Q: The target is a diversity-generating retroelement protein of the bAvd family, from the FCB group.

Target sequence: MRDFKTLDIWKRGISLSKMIYVLSREFPAEEKFGLQSQIRRAATSIPINIAEGCGRDSLKDFAHFIHIAEGSASELECELIIAVELGFITDYQATPLIEEISQIRKMMNSYKIKIQDTLSLKKKKSFEQDS

Starting nanobody, numbered sequentially: EVQLVESGGGLVQPGGSLRLSCAASGRIGDILSSGWYRQAPGKGRELVAGILLDGRTTGYADSVKGRFTISRDNAKNTLYLQMNSLRPEDTAVYYCAFNIRRRGSSGSGRYDYWGQGTLVTVSS

The predicted pose of the binder on its target:
């Protein structure tokens, strides 16, 4: 099992979540159970799914949870765009967050590719032994 | 009350550099985010760059990525824009903005303050 606290994708996911909580406090009160709740859930799902994957024994499960975290990053970006369009936040507030989401997504994808390469090598070794 | 004063604008040749400053004074409170906008003659105001309260999370308009760098000195409450490789299309009045949380407000905690602007002209 991996220690998620050592991963840059997890550390940056935590920082992103903190910023989303700070920013979304400015949302109108009627959004407490609307977009405010949704954006906070999407943000925290990134580090939560990374941590879940680290607790799994298989590399296949690890890659699966990183994939789920990538989906949450895409949802978060969409919710930030919606928040700008609705006037809840400004574009100068959203743009740094969208850039950070993009960087975290790139890092998660790189991590996933490394896992897939490792799995391909294990499959090749298993096939060579059986034949 | 918060007052923002931009400085550092001027005339520069294409390919040149300028550094804009925006000094915040008054009851600054909790600065949540800061940014630079620009407005060219006859055009609408457009985003240039933003920086969040951690002073490290930044974002840029596509037209300035790689050429401009936003930064903030929290001790001086001063926002900066380093502009390199300037082009004629960067000619505009540049405005800084601060988003500040106000305590005890009955509405949203978001308040935007704007500077008066500083002119940047990029011309031969």
């Amino acid at each position: 099992m991996r220690d998620f606290k050592t991963l840059d994708i997890w550390k940056r996911g935590i920082s992103l979540s903190k910023m989303i909580y700070v920013l979304s406090r400015e949302f109108p009160a009627e959004e407490k159970f609307g977009l405010q709740s949704q954006i906070r859930r999407a943000a925290t799902s990134i580090p939560i799914n990374i941590a879940e994957g680290c607790g799994r024994d298989s590399l296949k499960d690890f890659a699966h949870f990183i994939h789920i975290a990538e989906g949450s990053a895409s949802e978060l970006e969409c919710e930030l765009i919606i928040a700008v369009e609705l006037g809840f936040i400004t574009d100068y507030q959203a743009t740094p967050l969208i850039e950070e989401i993009s960087q975290i997504r790139k890092m998660m994808n790189s991590y996933k590719i490394k896992i897939q390469d490792t799995l391909s090598l294990k499959k090749k070794k298993s096939f060579e032994q059986d034949s | 009350e918060v007052q923002l004063v931009e400085s550092g604008g001027g005339l520069v040749q294409p390919g040149g550099s300028l550094r804009l400053s925006c000094a915040a004074s008054g009851r600054i409170g909790d600065i949540l985010s800061s940014g630079w906008y620009r407005q060219a003659p006859g055009k609408g105001r457009e985003l240039v760059a933003g920086i969040l309260l951690d002073g490290r999370t930044t974002g840029y308009a596509d037209s300035v990525k790689g050429r401009f760098t936003i930064s903030r000195d929290n001790a001086k409450n001063t926002l900066y824009l380093q502009m390199n490789s300037l082009r004629p299309e960067d000619t505009a009045v540049y405005y800084c903005a601060f988003n500040i949380r106000r305590r005890g407000s009955s509405g949203s905690g978001r308040y935007d303050y704007w500077g008066q602007g500083t002119l940047v002209t990029v011309s031969s």

All structures and binding effects here are computed, not measured.

What does G50P do? This CDR2 glycine only grazes the target's Y92 and P96.

A: The variant is predicted to bind more weakly, with no reliable pose. Proline may distort the backbone or crowd the target. The start remains the baseline.

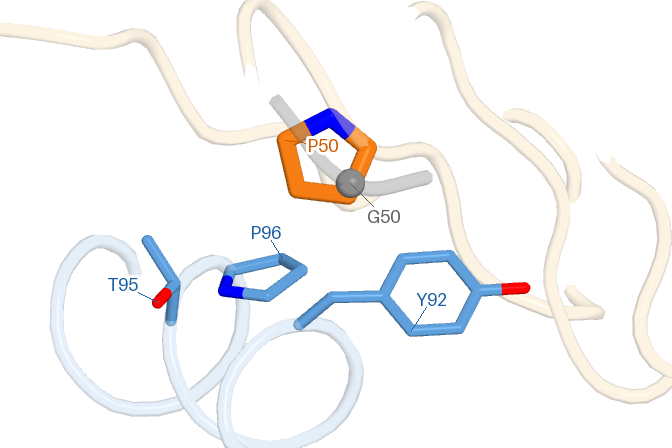
G50P near Y92, T95 and P96, with the old side chain gray, the new one orange and target residues blue. Each close-up shows one of several predicted models, with close polar atoms joined by dashes; the text counts only contacts that most of the models share.

Q: Next door, I51 just brushes the target's P96. What about I51Y?

A: Computed binding goes down, and placement becomes uncertain. Tyrosine may be too bulky here, so isoleucine stays.

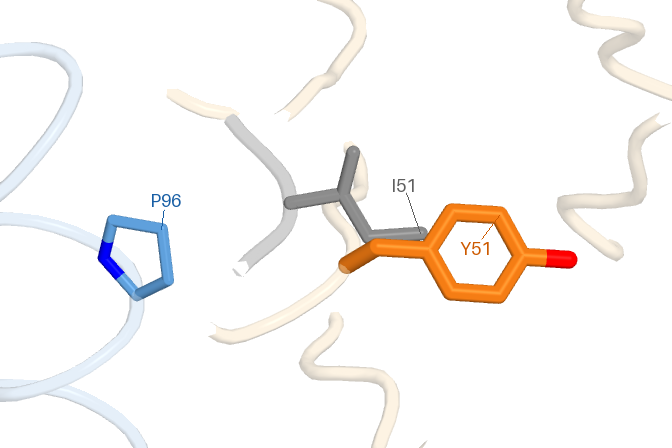
I51Y beside the target's P96.

Q: And G35E, in CDR1, where glycine lightly touches the target's Y92?

A: It is predicted to bind more weakly, without a dependable pose. There may be little room for a side chain beside Y92. Glycine is kept.

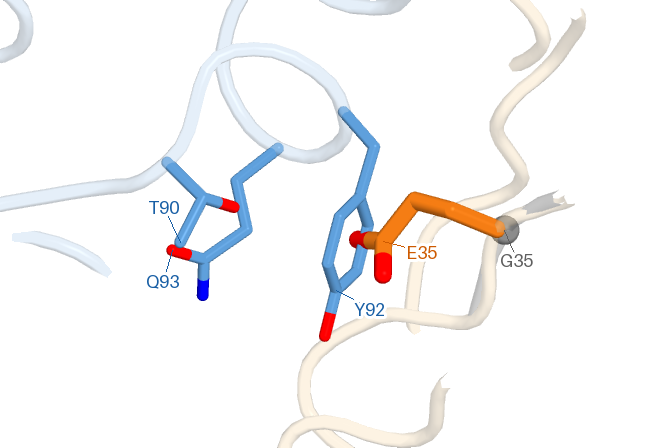
G35E, laid onto the baseline's pose, near the target's T90, Y92 and Q93.

Q: R110 in CDR3 packs against the target's E26 and hydrogen-bonds to the backbone of G87 and F88. How does R110S fare?

A: Computed binding goes up, making this the baseline. Serine gives up those bonds but still packs on E26 and hydrogen-bonds to it through the backbone, while the binder's L53 gains contact with the target's V22. A shorter side chain may let the nanobody settle closer.

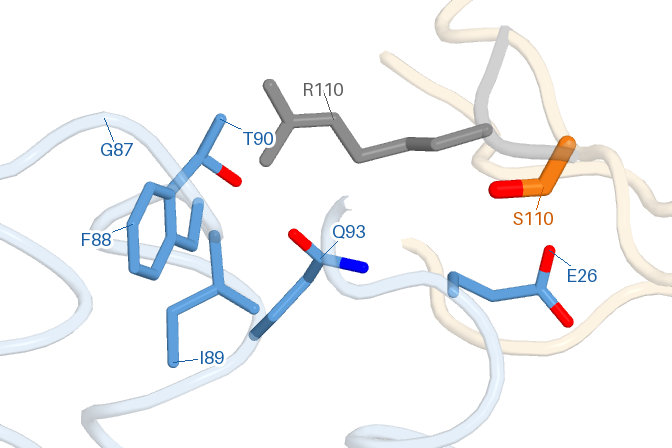
R110S with the target's E26, G87 and F88.

Q: G109 makes a backbone hydrogen bond to the target's E26. What happens with G109R?

A: Predicted binding is about the same, so G109 stays. Arginine hardly reaches E26, but the binder's S110 gains a hydrogen bond to it, perhaps offsetting the lost one.

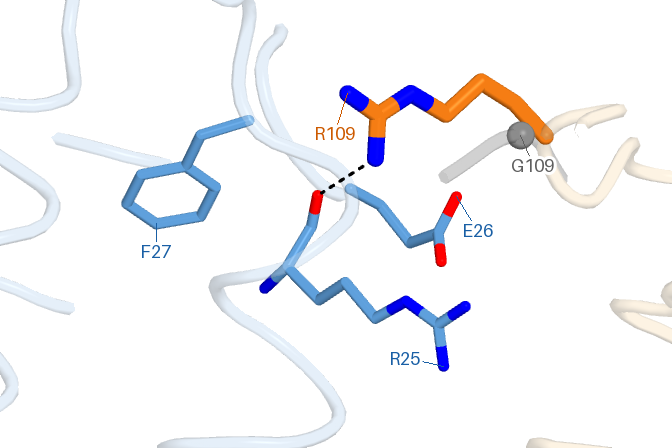
G109R near the target's R25, E26 and F27.

Q: S33 in CDR1 rests on the target's Y92 and hydrogen-bonds to Q93. What does S33A do?

A: The design is predicted to bind more tightly and becomes the baseline. Alanine packs against both Y92 and Q93. A snug methyl group seems worth more here than a hydroxyl that must shed water to make its bond.

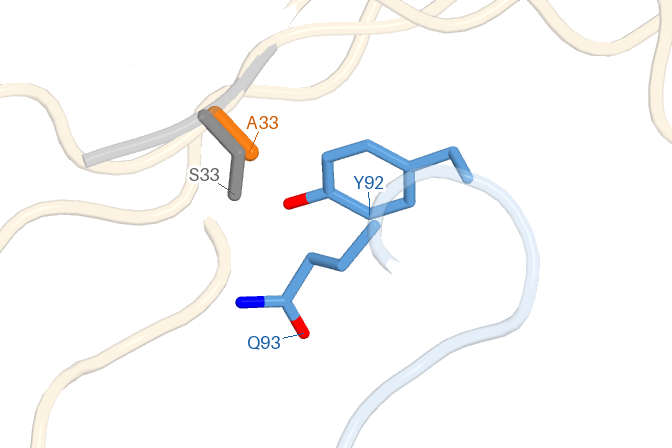
S33A against the target's Y92 and Q93.

Q: What about L53F+S108G+S110A? L53 packs on the target's V22, S108 has no lasting contact, and S110 packs on E26 with a backbone hydrogen bond.

A: Computed binding goes up, and all three join the baseline. F53 covers M19 as well as V22, G108 makes no lasting contact either, and A110 keeps the E26 interactions. Wider hydrophobic coverage is a plausible reason, though no mutation can be credited alone.

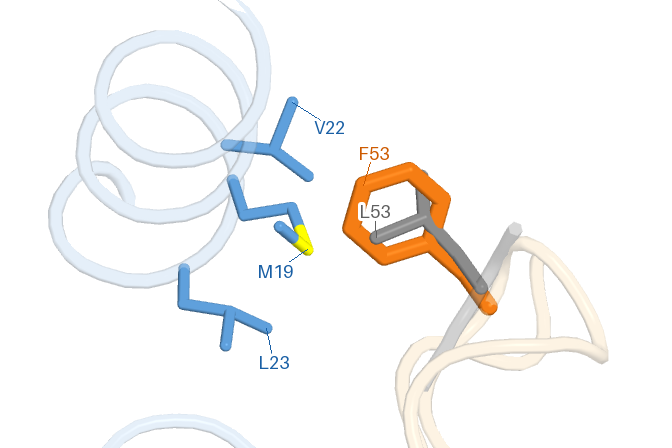
L53F beside the target's M19, V22 and L23.

Q: N99 in CDR3 packs on the target's Y92 and Q93, hydrogen-bonding to Q93 and, through the backbone, to Y92. How does N99D do?

A: It is predicted to bind far more weakly, so asparagine stays. The hydrogen bonds survive and only the Q93 packing goes, which hardly explains such a drop. Partly burying a negative charge may be the cost.

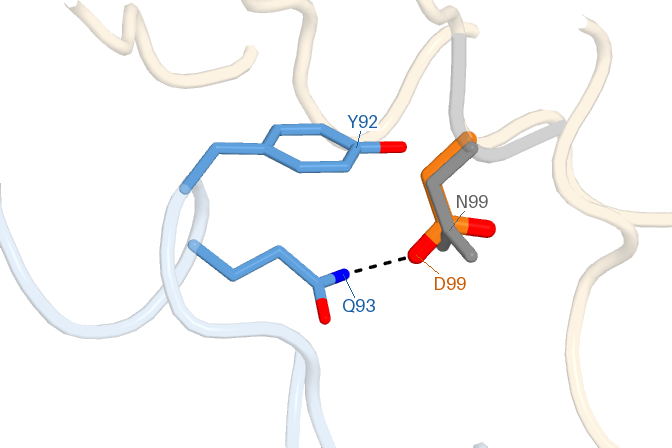
N99D with the target's Y92 and Q93.

Q: And L32V+S34L+N99Y? L32 packs on the target's E26, S34 skims Y92, and N99 holds Y92 and Q93.

A: Computed binding goes down sharply, and the baseline stands. V32 leaves E26 and only brushes V22 and L23, while L34 still skims Y92. Y99 keeps the packing and backbone bond but loses the hydrogen bond to Q93, and the binder's L52 loses contact with the target's L23. Any of these losses could contribute.

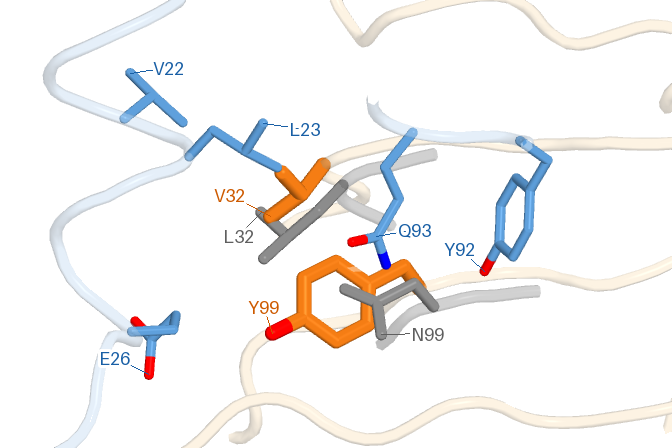
N99Y and L32V with the target's V22, L23, E26, Y92 and Q93.

Q: What does L32E+A33E+G35I give? L32 lies against the target's E26, A33 against Y92 and Q93, and G35 just meets Y92.

A: A design predicted to bind much more weakly, with no trustworthy pose, so none is kept. Glutamates near the acidic E26 could be repelled, and isoleucine could crowd Y92, but the effects cannot be separated.

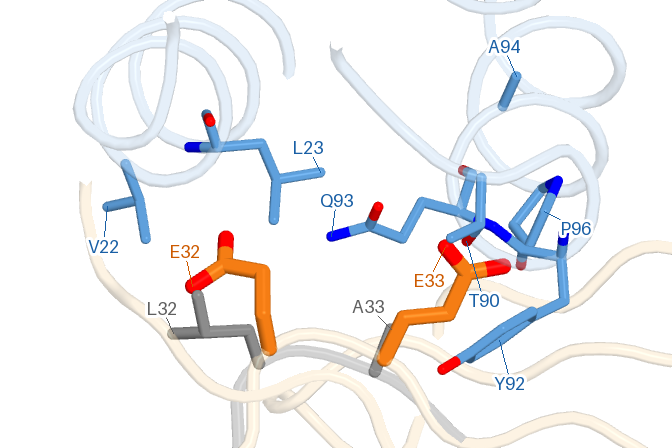
L32E and A33E, laid onto the baseline's pose, near the target's V22, L23, Y92 and Q93.

Q: How about L32I+F53Y+D54L? L32 contacts the target's E26, F53 covers M19 and V22, and D54 grazes M19.

A: Computed binding goes down steeply, and the set is dropped. I32 retains E26, L54 packs on K18, M19 and V22, and the binder's Y60 gains a backbone hydrogen bond to the target's E99. Y53, however, has no stable contact. Losing the ring's hold may outweigh the gains, though that change is not isolated.

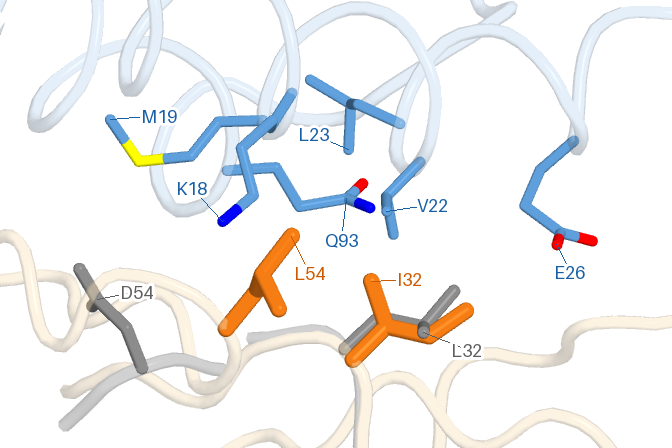
L32I and D54L with the target's K18, M19, V22 and E26.

Q: S34 has only a glancing contact with the target's Y92. What does S34G do?

A: Predicted binding barely changes, and serine stays. Glycine touches Y92 just as lightly, suggesting the side chain contributes little.

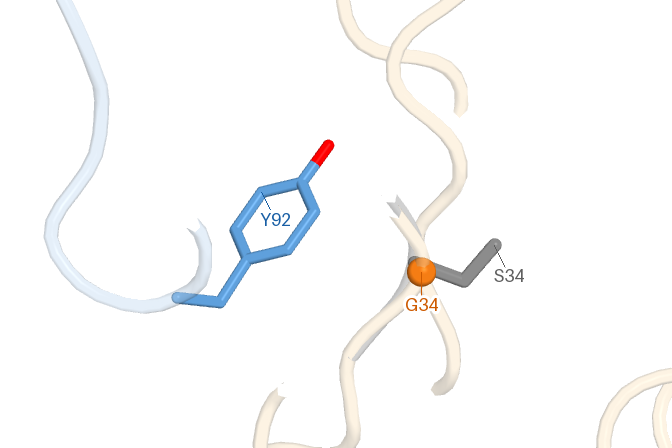
S34G near the target's Y92.

Q: And A33S+F53L+Y111R? A33 packs on the target's Y92 and Q93, F53 on M19 and V22, and Y111 has no regular contact.

A: This is predicted to bind more weakly, leaving the baseline unchanged. S33 trades Q93 packing for a hydrogen bond, L53 reaches only V22, and R111 stays off the target. The binder's Y60 gains a backbone bond to E99, but its L52 and N99 lose packing on the target's L23 and Y92, respectively. Undoing earlier packing gains probably contributes.

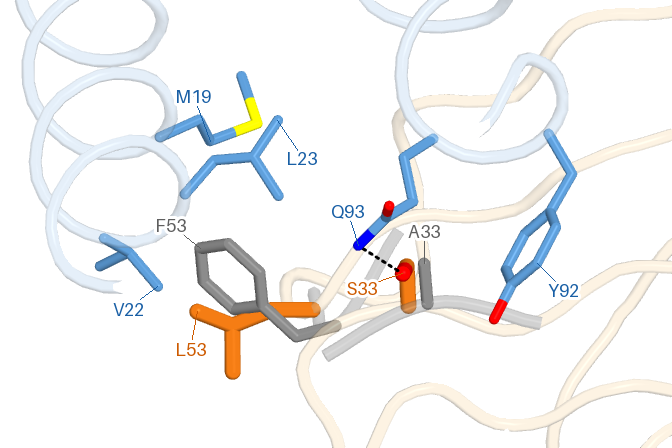
A33S and F53L with the target's M19, V22, Y92 and Q93.

Q: What happens with G50I, where glycine faintly touches the target's Y92 and P96?

A: Computed binding goes down a long way, and no convincing pose emerges. Together with the proline result, this suggests too little space for a larger residue. G50 stays.

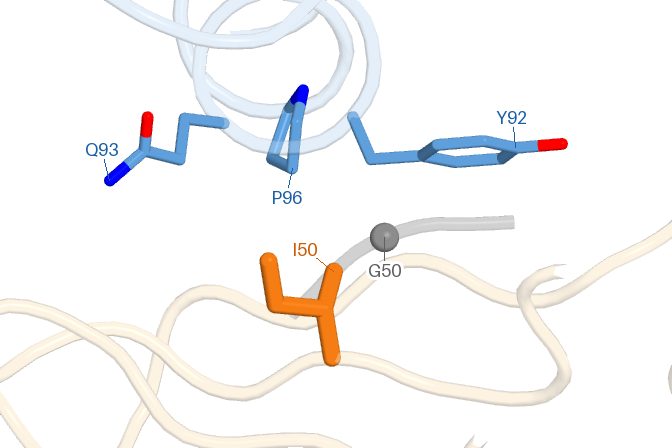
G50I near the target's Y92, Q93 and P96.

Q: L52 in CDR2 nestles among the target's M19, L23, Q93, P96 and L97. How does L52D fare?

A: It is predicted to bind far more weakly, with its position uncertain. Aspartate would put a charge into a mostly hydrophobic patch that leucine probably fills well, so L52 remains.

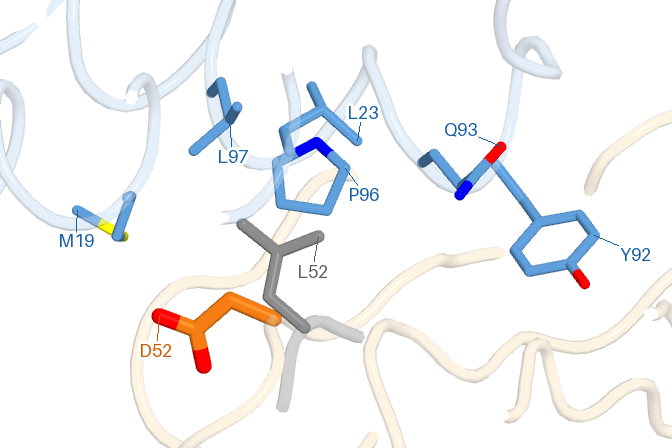
L52D among the target's M19, L23, Q93, P96 and L97.

Q: What about A33S+F53L+A110R? A33 meets the target's Y92 and Q93, F53 meets M19 and V22, and A110 packs on E26 with a backbone hydrogen bond.

A: Computed binding goes down greatly, so the baseline holds. S33 again swaps Q93 packing for a hydrogen bond, L53 scarcely reaches V22, and the binder's L52 loses L23. R110 packs on E26 but hydrogen-bonds to L23's backbone instead. The drop exceeds that of A33S+F53L+Y111R, consistent with arginine fitting poorly at 110.

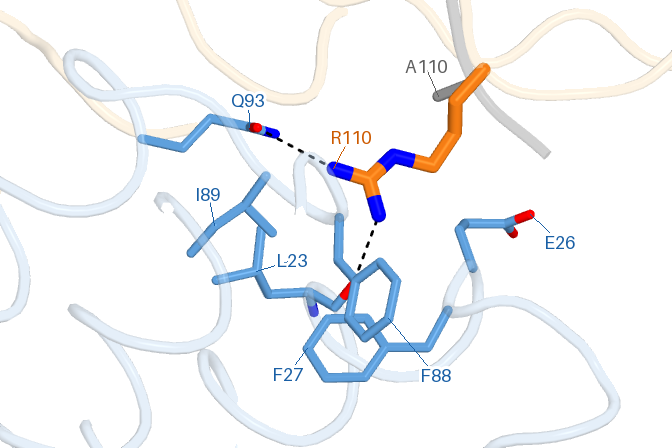
A110R with the target's L23, E26, F27 and F88.

Q: T57 in CDR2 packs on the target's M19 and P96. What does T57N do?

A: Predicted binding holds about level, and threonine is retained. Asparagine keeps M19 but loses P96, so that contact seems dispensable.

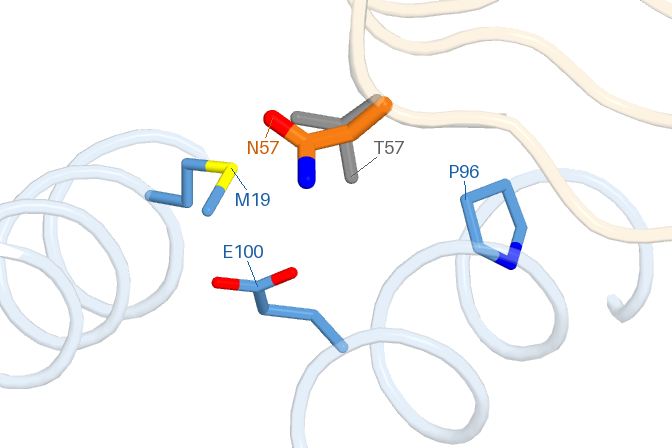
T57N near the target's M19, P96 and E100.

Q: Which design is best overall?

A: The one carrying S33A+L53F+S108G+R110A. It is predicted to bind far more tightly than the start, with a confidently modelled interface.

Final sequence: EVQLVESGGGLVQPGGSLRLSCAASGRIGDILASGWYRQAPGKGRELVAGILFDGRTTGYADSVKGRFTISRDNAKNTLYLQMNSLRPEDTAVYYCAFNIRRRGSSGGGAYDYWGQGTLVTVSS

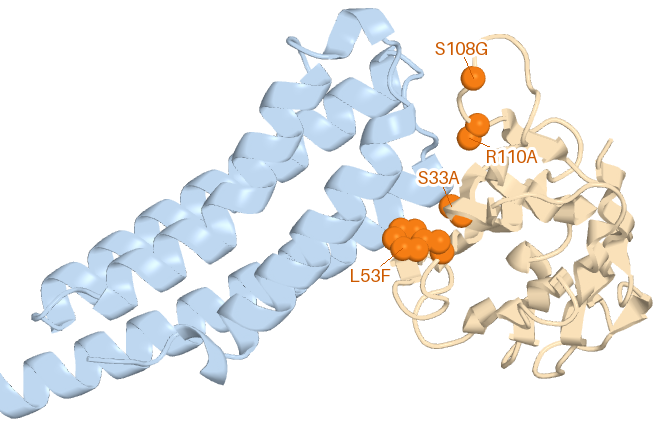
The final complex, with the target pale blue, the binder pale orange and side chains that differ from the start as orange spheres.

Q: What does this target want from a binder?

A: The predictions favor hydrophobic coverage of the helical patch around the target's M19, V22, L23, P96 and L97, supplied by leucine at binder position 52 and probably helped by phenylalanine at 53. At the target's Y92 and Q93, they favor alanine at 33 and neutral, hydrogen-bonding asparagine at 99. The target's E26 is met by L32 and a small residue at 110 that bonds through its backbone.

The binder's Y37, L47, A97 and D112 also surround Y92, while its K65 and R101 form salt bridges with the target's E99 and E26, though none of these was varied. Positions 34, 57 and 109 tolerate the changes tried. The predictions argue against replacing the glycines at 35 and 50, tyrosine at 51, arginine at 110, and negative charge at 52 or 99.